Shaping an antibody Fv against a HigA family antidote protein

The surface we are covering runs along the target's N-terminal stretch, across an arginine-bearing helix, and onto a hydrophobic patch and a basic helix later in the chain. The target is the HigA family addiction module antidote protein from aff. Roholtiella sp. LEGE 12411, possibly just one domain of it.

Here is the target: MSHTLTAARVPAPGRILSRELEARGWTQKDLAEIMGRPIQTINEIIRGSKQITPETAIELSQALGTSFEFWTNLEAKYRHKTITRKEKPMKKPPIG

And here is our starting Fv: VH: EVQLLESGGGLEQPGGSLRLSCVVSGFSLSDSEQNWVRQAPGKGLEWVAIIIDNGNQIYHADSVKGRFTISRDDSKNTLFLQMNNLRAEDTAVYYCTTFYSDEDGEPKEFWGQGTLVTVSS VL: DIVMTQSPLSLPVSPGEPASISCRSTQSLKDDLLIALDWYLQKPGQSPQLLIYLNSLRLSGVPDRFSGSGSGTYFTLKISRVEAEDFGVYYCVQALQEIYTFGQGTKLEIK

Computed backbone of the complex, before any changes:
Amino acid sequence: MSHTLTAARVPAPGRILSRELEARGWTQKDLAEIMGRPIQTINEIIRGSKQITPETAIELSQALGTSFEFWTNLEAKYRHKTITRKEKPMKKPPIG
Amino acid sequence: EVQLLESGGGLEQPGGSLRLSCVVSGFSLSDSEQNWVRQAPGKGLEWVAIIIDNGNQIYHADSVKGRFTISRDDSKNTLFLQMNNLRAEDTAVYYCTTFYSDEDGEPKEFWGQGTLVTVSS
Amino acid sequence: DIVMTQSPLSLPVSPGEPASISCRSTQSLKDDLLIALDWYLQKPGQSPQLLIYLNSLRLSGVPDRFSGSGSGTYFTLKISRVEAEDFGVYYCVQALQEIYTFGQGTKLEIK
């Protein structure tokens, strides 16, 4: 069986986004203009205070030439790790 | 301060068994990844086994499959490697590791100092 | 089965000189913007330490003289100016598959 990148190794989506902007020589303002979004939105995604919604994932995929699923999967895996660290007990569903 | 302390290494004959322990302090083993990695004298690194998060996923290298078993006791914050049917090629320093991403997504990785296992007839 | 091949296996360098170490995988390690390739340094008598993860992300505390780059199957670790604490054995590691695979190591040693 093959490993996939474990949840423990999944980086924050904002780190990947910030690295990509640096590699392209783009500012956050440049990306905001490309996506038609406020610069504050880009800043909050990079800092991790704002989730990547499906709409934002579409825009990022178009701006950066990735798949849509890259962003949605990365966000989901990252947030899943954050939620599981809280370890909330789950109630059993009723039988029947 | 995260620390990993391996123990249980020593001299053993081929066909023998050893159980390695790795006591972790300063960090909970759940929600992280632990590995055993070995290094034969004068050689490179070789991954041996992994246990992930709540212990739901466990994998072993083909070279040790069926002979070695990774396990974890979360209540004692201790990682184990049960080594059965030892062979001369298992002679190595064995490291335990833990890896997790912190709240900012920054990786934190820690290695023990290693414990020497020598298998000779 | 991914094989990781490093070159060179030994690299004599004087302090202050640049160094470049390459690593090749038999399969692509790329998943869109994720490149599952890590770099480790093992100094003499010490445990290995992570330097760069996901091809180009430096771990906190790793000096910016270290940089990683590459694409799908070919990767390079560069040290812009080698310092005394940089000598040791460097390993590339694929982390995409179910098992981790180390390259053979590159010994960076004083010329």

Every structure and binding outcome you will see is computed, and none is measured. H: and L: mark the binder's heavy and light chains, each numbered sequentially, and target residues have no prefix. Each candidate is built on the best design so far, the incumbent, and compared with it.

At the outset, H:E33 and L:D38 form salt bridges with R9, while H:F99 and L:Y100 lie against it. L:L33 and L:L34 cover I16 and F70, CDR-L2 meets R19, and CDR-H3 reaches toward K81 and R85.

Candidate 1. We begin with H:Y100F in CDR-H3, L:S56G in CDR-L2 and L:L96G in CDR-L3. Their predicted effect on binding is neutral. H:100 and L:96 only graze the target before and after, so they have little to lose. L:S56 gives up its hydrogen bond to R19, which suggests that this bond is dispensable here. The starting design remains the incumbent.

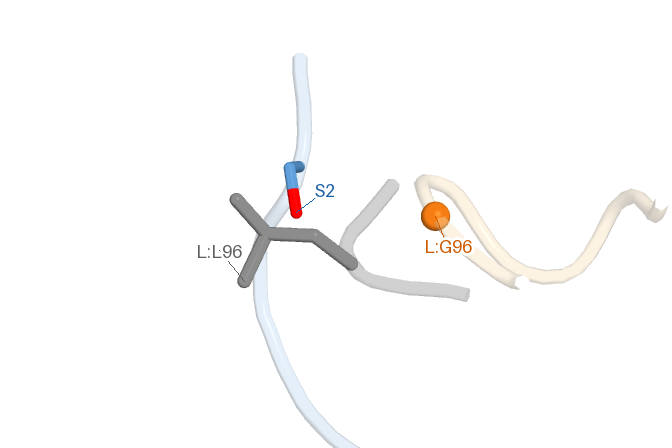
L:L96G near S2, with the old side chain in gray, the new one in orange and the target in blue. The close-ups each come from a single predicted structure, whose polar contacts are dashed; a bond that most other predictions lack is treated as absent in the text.

Candidate 2. With L:D32E, L:L34Y and L:D38E in CDR-L1 and L:S56T in CDR-L2, we expect an inferior binder. The pose shifts, and L:32 loses its hold on T66, S67 and F70. The tyrosine at L:34 leaves I16 and F70 for L5, P11 and L74. L:E38 still pairs with R9, but L:T56 drops the hydrogen bond to R19. Perhaps the aromatic ring displaces the loop, though we cannot separate these replacements. We keep none.

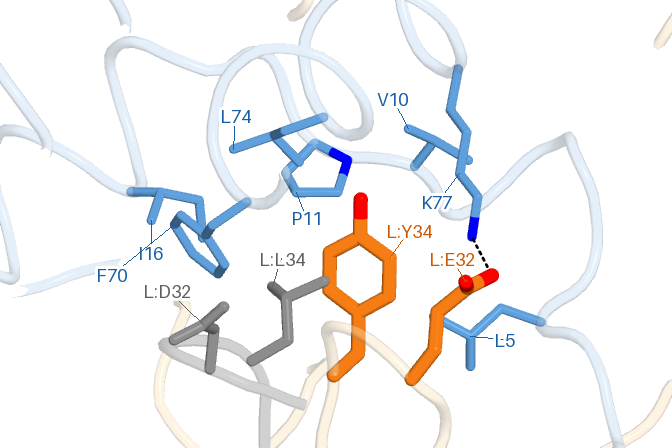
L:L34Y and L:D32E, with target residues including L5, P11, I16, F70 and L74.

Candidate 3. The binder is changed by H:D31N in CDR-H1. What follows in the model is no net effect on binding. The aspartate only brushes T84 and R85, whereas asparagine rests on T84 and makes a backbone hydrogen bond with R85. Nearby, H:D53 gains a salt bridge to K81 as H:S101 loses its bond to that lysine. It looks like an even trade, and the incumbent stays.

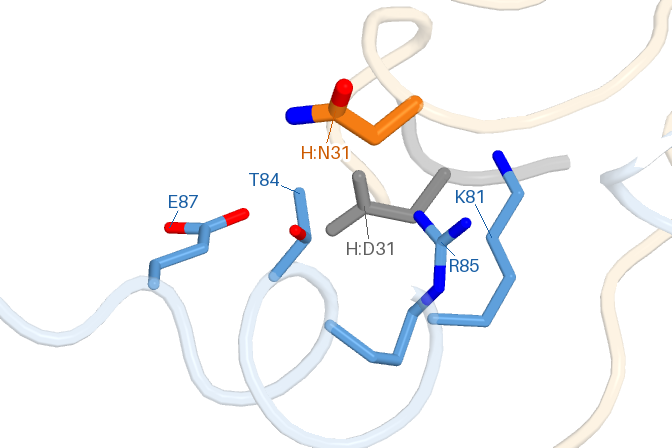
H:D31N beside K81, T84, R85 and E87.

Candidate 4. The binder with H:D102Y, in CDR-H3, is predicted to be a weaker hit than the incumbent. Both side chains merely skim R85. The bond from H:S101 to K81 goes, but it also went in candidate 3 at no net cost, so the contacts explain little. Removing an acid near a basic helix may matter. The aspartate stays.

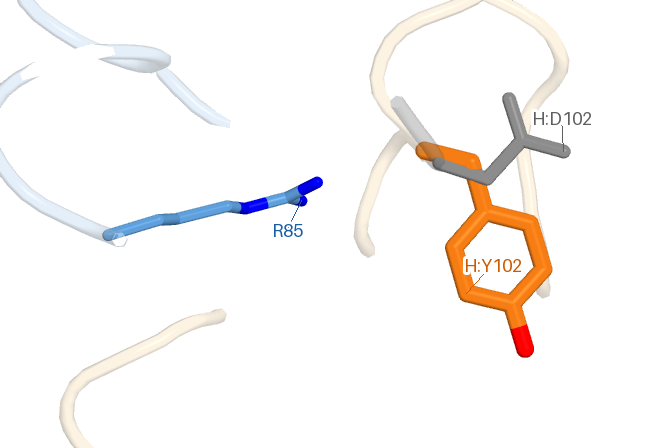
H:D102Y next to R85.

Candidate 5. Let's talk about H:I50Y in CDR-H2, L:L57D in CDR-L2 and L:Y100S in CDR-L3. Together they hurt predicted binding. H:50 remains marginal, and L:57 trades packing against R19 for a salt bridge with it. Serine at L:100 loses the tyrosine's packing and hydrogen bond with R9. As the pose moves, H:I52 leaves T6, and L:L54 and L:S56 lose their bonds to R19. The new charge pair apparently cannot cover these losses, so we discard the set.

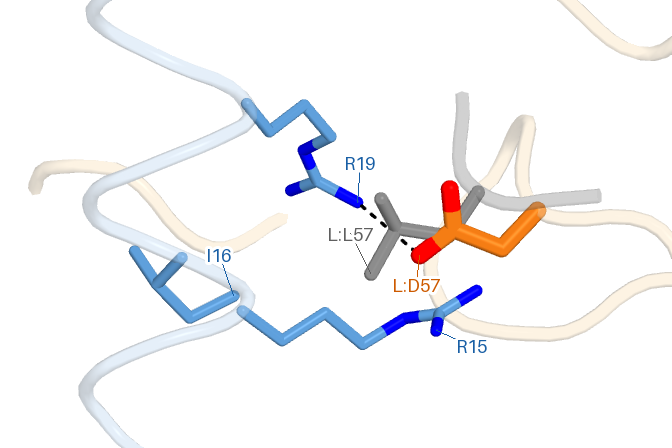
L:L57D with R15, I16 and R19.

Candidate 6. A note on L:D32E by itself: it improves predicted affinity. Like the aspartate, the glutamate hydrogen-bonds to the side chain and backbone of S67 and lies against F70, although it no longer packs against T66. Its extra methylene may let it reach S67 more comfortably, but the contacts show no obvious gain. Candidate 2 therefore probably suffered from the accompanying replacements. This is our new incumbent.

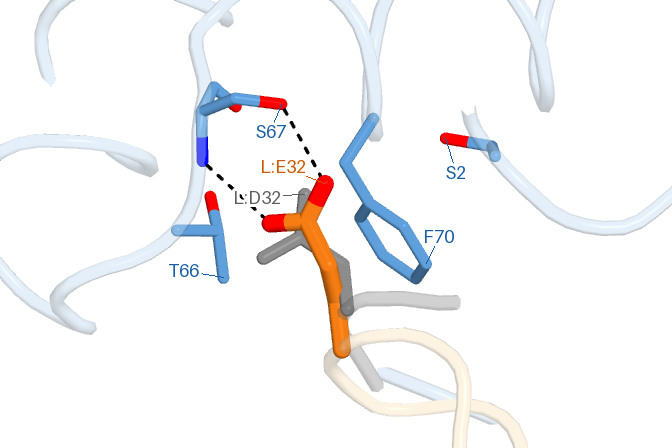
L:D32E with S2, T66, S67 and F70.

Candidate 7. The computed effect of H:S32E, in CDR-H1, is neutral. A serine that hardly reaches A8 and K81 becomes a glutamate paired with R85. Meanwhile, CDR-H3 gains a backbone bond to K81 but loses backbone bonds to A8 and Y78. That rearrangement may cancel the benefit of the salt bridge, and we leave the replacement behind.

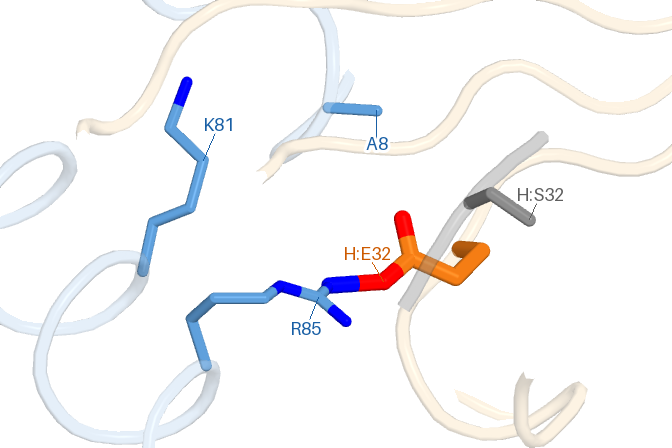
H:S32E with A8, K81 and R85.

Candidate 8. With H:S28I installed in CDR-H1, the model gives us an equivalent binder. The serine has no lasting contact, while isoleucine reaches M90 in the target's tail. The pairing is chemically sensible, but a peripheral and possibly mobile partner may offer little. The incumbent is unchanged.

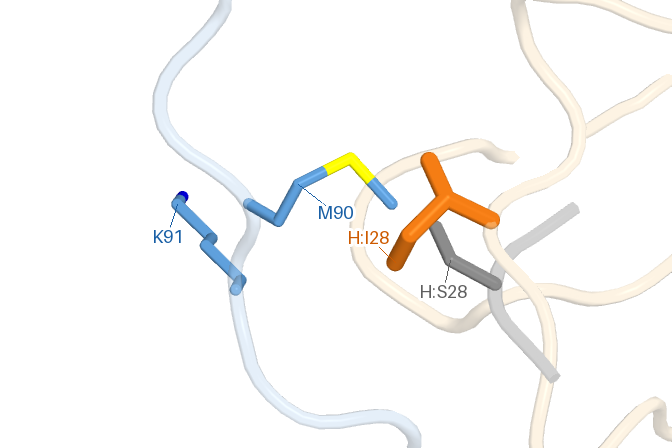
H:S28I near M90 and K91.

Candidate 9. Now the binder is changed by H:E33L in CDR-H1, L:L33F in CDR-L1 and L:R58N in CDR-L2. What follows is a large predicted impairment. Leucine at H:33 still touches R9, but cannot form the salt bridge or the hydrogen bond to T6. Phenylalanine at L:33 keeps the leucine's contacts and adds L64, while L:58 stays at the fringe of R15. The lost polar contacts are a plausible cause, though the ring could also crowd its patch. Nothing carries forward.

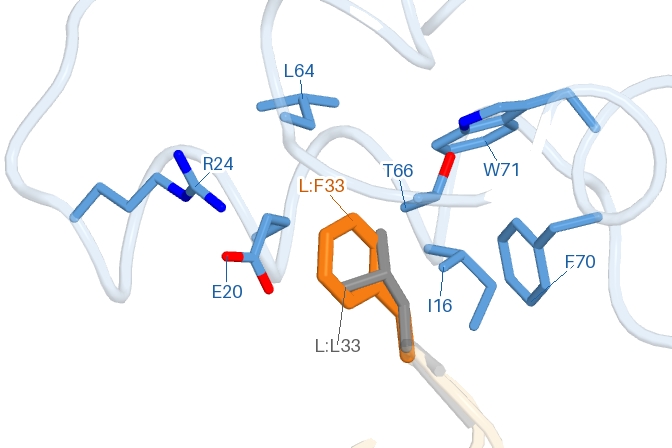
L:L33F among I16, E20, L64, T66, F70 and W71.

Candidate 10. The binder with H:D31N, plus H:S101L and H:E106Q in CDR-H3, is computed to be a stronger hit. Asparagine at H:31 stays on T84, moves its backbone bond from K81 to R85, and removes a negative charge near E87. Leucine at H:101 exchanges hydrogen bonds with A8, V10 and R85 for packing on Y78 and T82. H:106 gives up its salt bridge to R15. The pose shifts, bringing CDR-L1 onto A7 and taking H:E33 and H:I52 off T6. H:D31N alone was neutral earlier, so the gain may need the CDR-H3 changes. All three enter the incumbent.

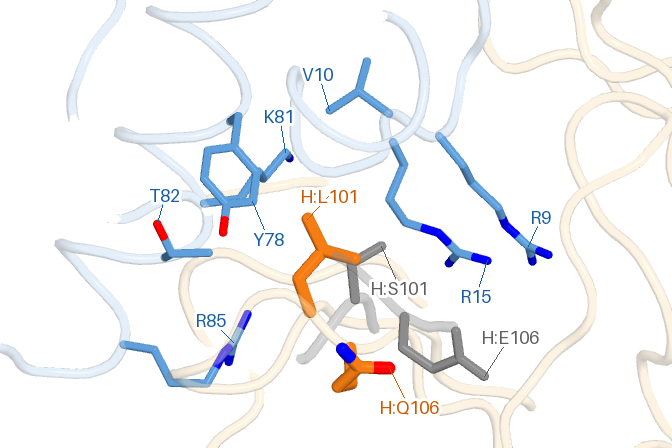
H:S101L and H:E106Q, with target residues including R15, Y78, T82 and R85.

Candidate 11. Let's talk about L:A95I in CDR-L3. It hurts binding in the prediction. The alanine shares a backbone hydrogen bond with A8, and isoleucine loses this and leans on L5. The heavy chain recovers T6, but the contacts with A7 and T82 go. I infer that a bulky, branched side chain fits poorly so close to the target's backbone. We keep alanine.

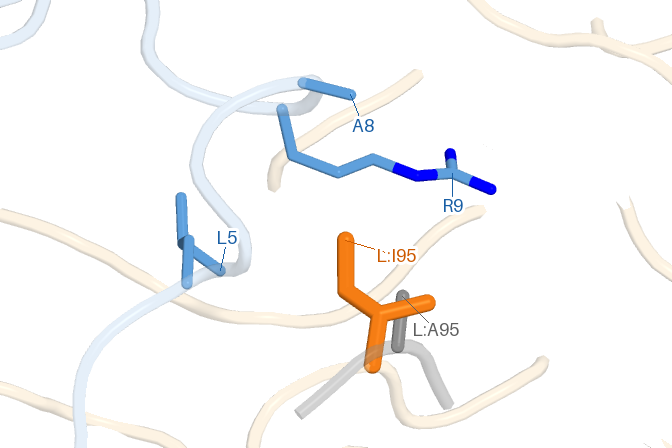
L:A95I with L5, A8 and R9.

Candidate 12. A note on H:E33N, with L:N55G in CDR-L2 and L:E98F in CDR-L3: they leave predicted affinity about where it was. H:33 swaps its R9 salt bridge for a hydrogen bond to K81. L:55 has no steady contact either way, and L:98 stays against A8. L:D38 and L:L50 gain packing on R9, which may compensate. So the acid at H:33 is not indispensable in this setting, but the incumbent stays.

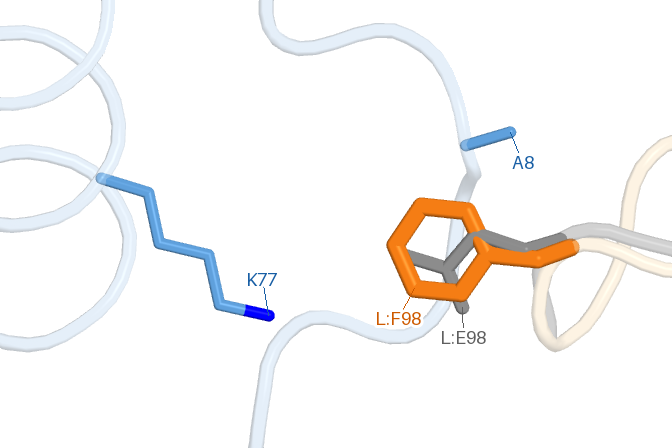
L:E98F near A8 and K77.

Candidate 13. Next come H:F99Y, H:L101G and H:D104N in CDR-H3, with L:D38W in CDR-L1. Their modelled effect on binding is favorable. Tyrosine at H:99 covers A8 as well as R9. Glycine at H:101 surrenders the packing on Y78 and T82, and H:104 remains peripheral. Tryptophan at L:38 replaces a salt bridge to R9 with packing on L5 and R9. The pose shifts again, and H:E33 and H:I52 return to T6. Aromatic faces suit arginine's flat guanidinium group, which may explain the gain, although no replacement is tested alone. All four join the incumbent.

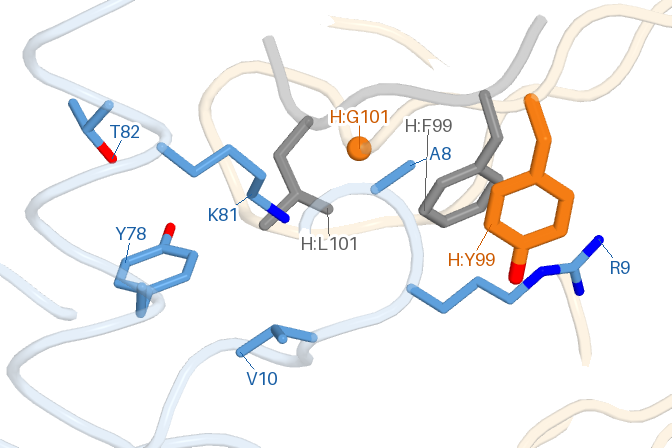
H:L101G and H:F99Y, with target residues including A8, R9, Y78 and K81.

Candidate 14. With H:I52V in CDR-H2, L:L33V in CDR-L1, and L:S56L and L:L57R in CDR-L2, we expect a far inferior binder. H:52 still touches T6, but the shorter L:V33 retains only E20 and F70, losing I16, T66, W71 and the backbone bond to R19. L:56 trades its hydrogen bond to R19 for packing. L:57, formerly lying along R15 and R19, now puts a positive charge beside R15. The pose moves, and an underfilled patch and repulsion could both contribute. We drop the set.

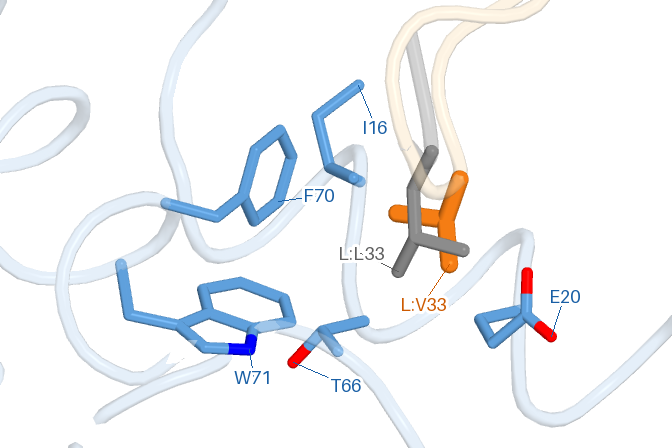
L:L33V with I16, E20, T66, F70 and W71.

Candidate 15. The binder is changed by H:E33N, H:Y99D and L:W38D. What follows is a severe impairment of predicted binding. H:33 loses its bonds to T6 and R9. Both new aspartates form salt bridges with R9, as does H:E109, but the two rings that packed against it are gone. This suggests that extra charge cannot substitute for that enclosure, though the loss at H:33 may share the blame. The incumbent stands.

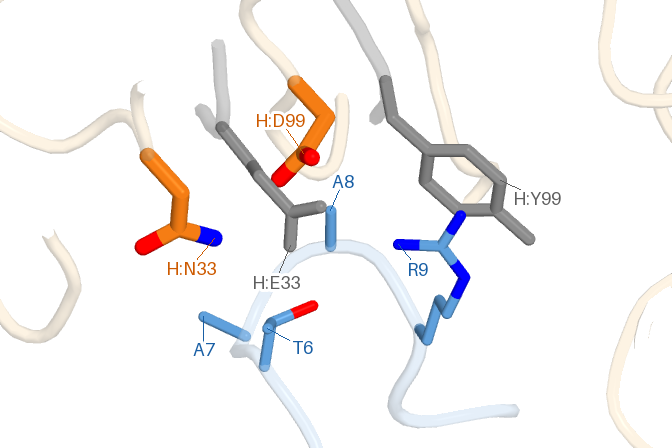
H:E33N and H:Y99D with T6, A7, A8 and R9.

Our best design overall is therefore candidate 13, which is predicted to bind far better than the start, with a confidently modelled interface. It carries H:D31N, H:F99Y, H:S101G, H:D104N, H:E106Q, L:D32E and L:D38W.

Here is its sequence: VH: EVQLLESGGGLEQPGGSLRLSCVVSGFSLSNSEQNWVRQAPGKGLEWVAIIIDNGNQIYHADSVKGRFTISRDDSKNTLFLQMNNLRAEDTAVYYCTTYYGDENGQPKEFWGQGTLVTVSS VL: DIVMTQSPLSLPVSPGEPASISCRSTQSLKDELLIALWWYLQKPGQSPQLLIYLNSLRLSGVPDRFSGSGSGTYFTLKISRVEAEDFGVYYCVQALQEIYTFGQGTKLEIK

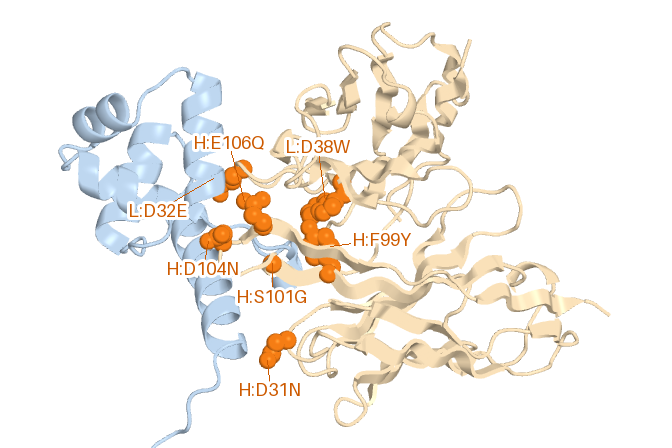
The final complex, with the target in pale blue, the binder in pale orange and side chains that differ from the start as orange spheres.

So what does this target want? Around R9, the predictions favor aromatic side chains at H:99, L:38 and L:100, a small alanine at L:95, and a glutamate at H:33 that also reaches T6 alongside H:I52. Over I16 and F70 they favor leucines at L:33 and L:34, with glutamate at L:32 bonding to S67. Along R15 and R19, they favor the uncharged leucines at L:54 and L:57.

They argue against bulk at L:95, tyrosine in place of the acid at H:102 and, less certainly because these came in groups, resizing the CDR-L1 leucines, charging L:57 or replacing the rings around R9 with acids. New contacts at the rim bring little on their own. Basic as this surface is, the predictions favor close packing around its arginines over simply adding salt bridges.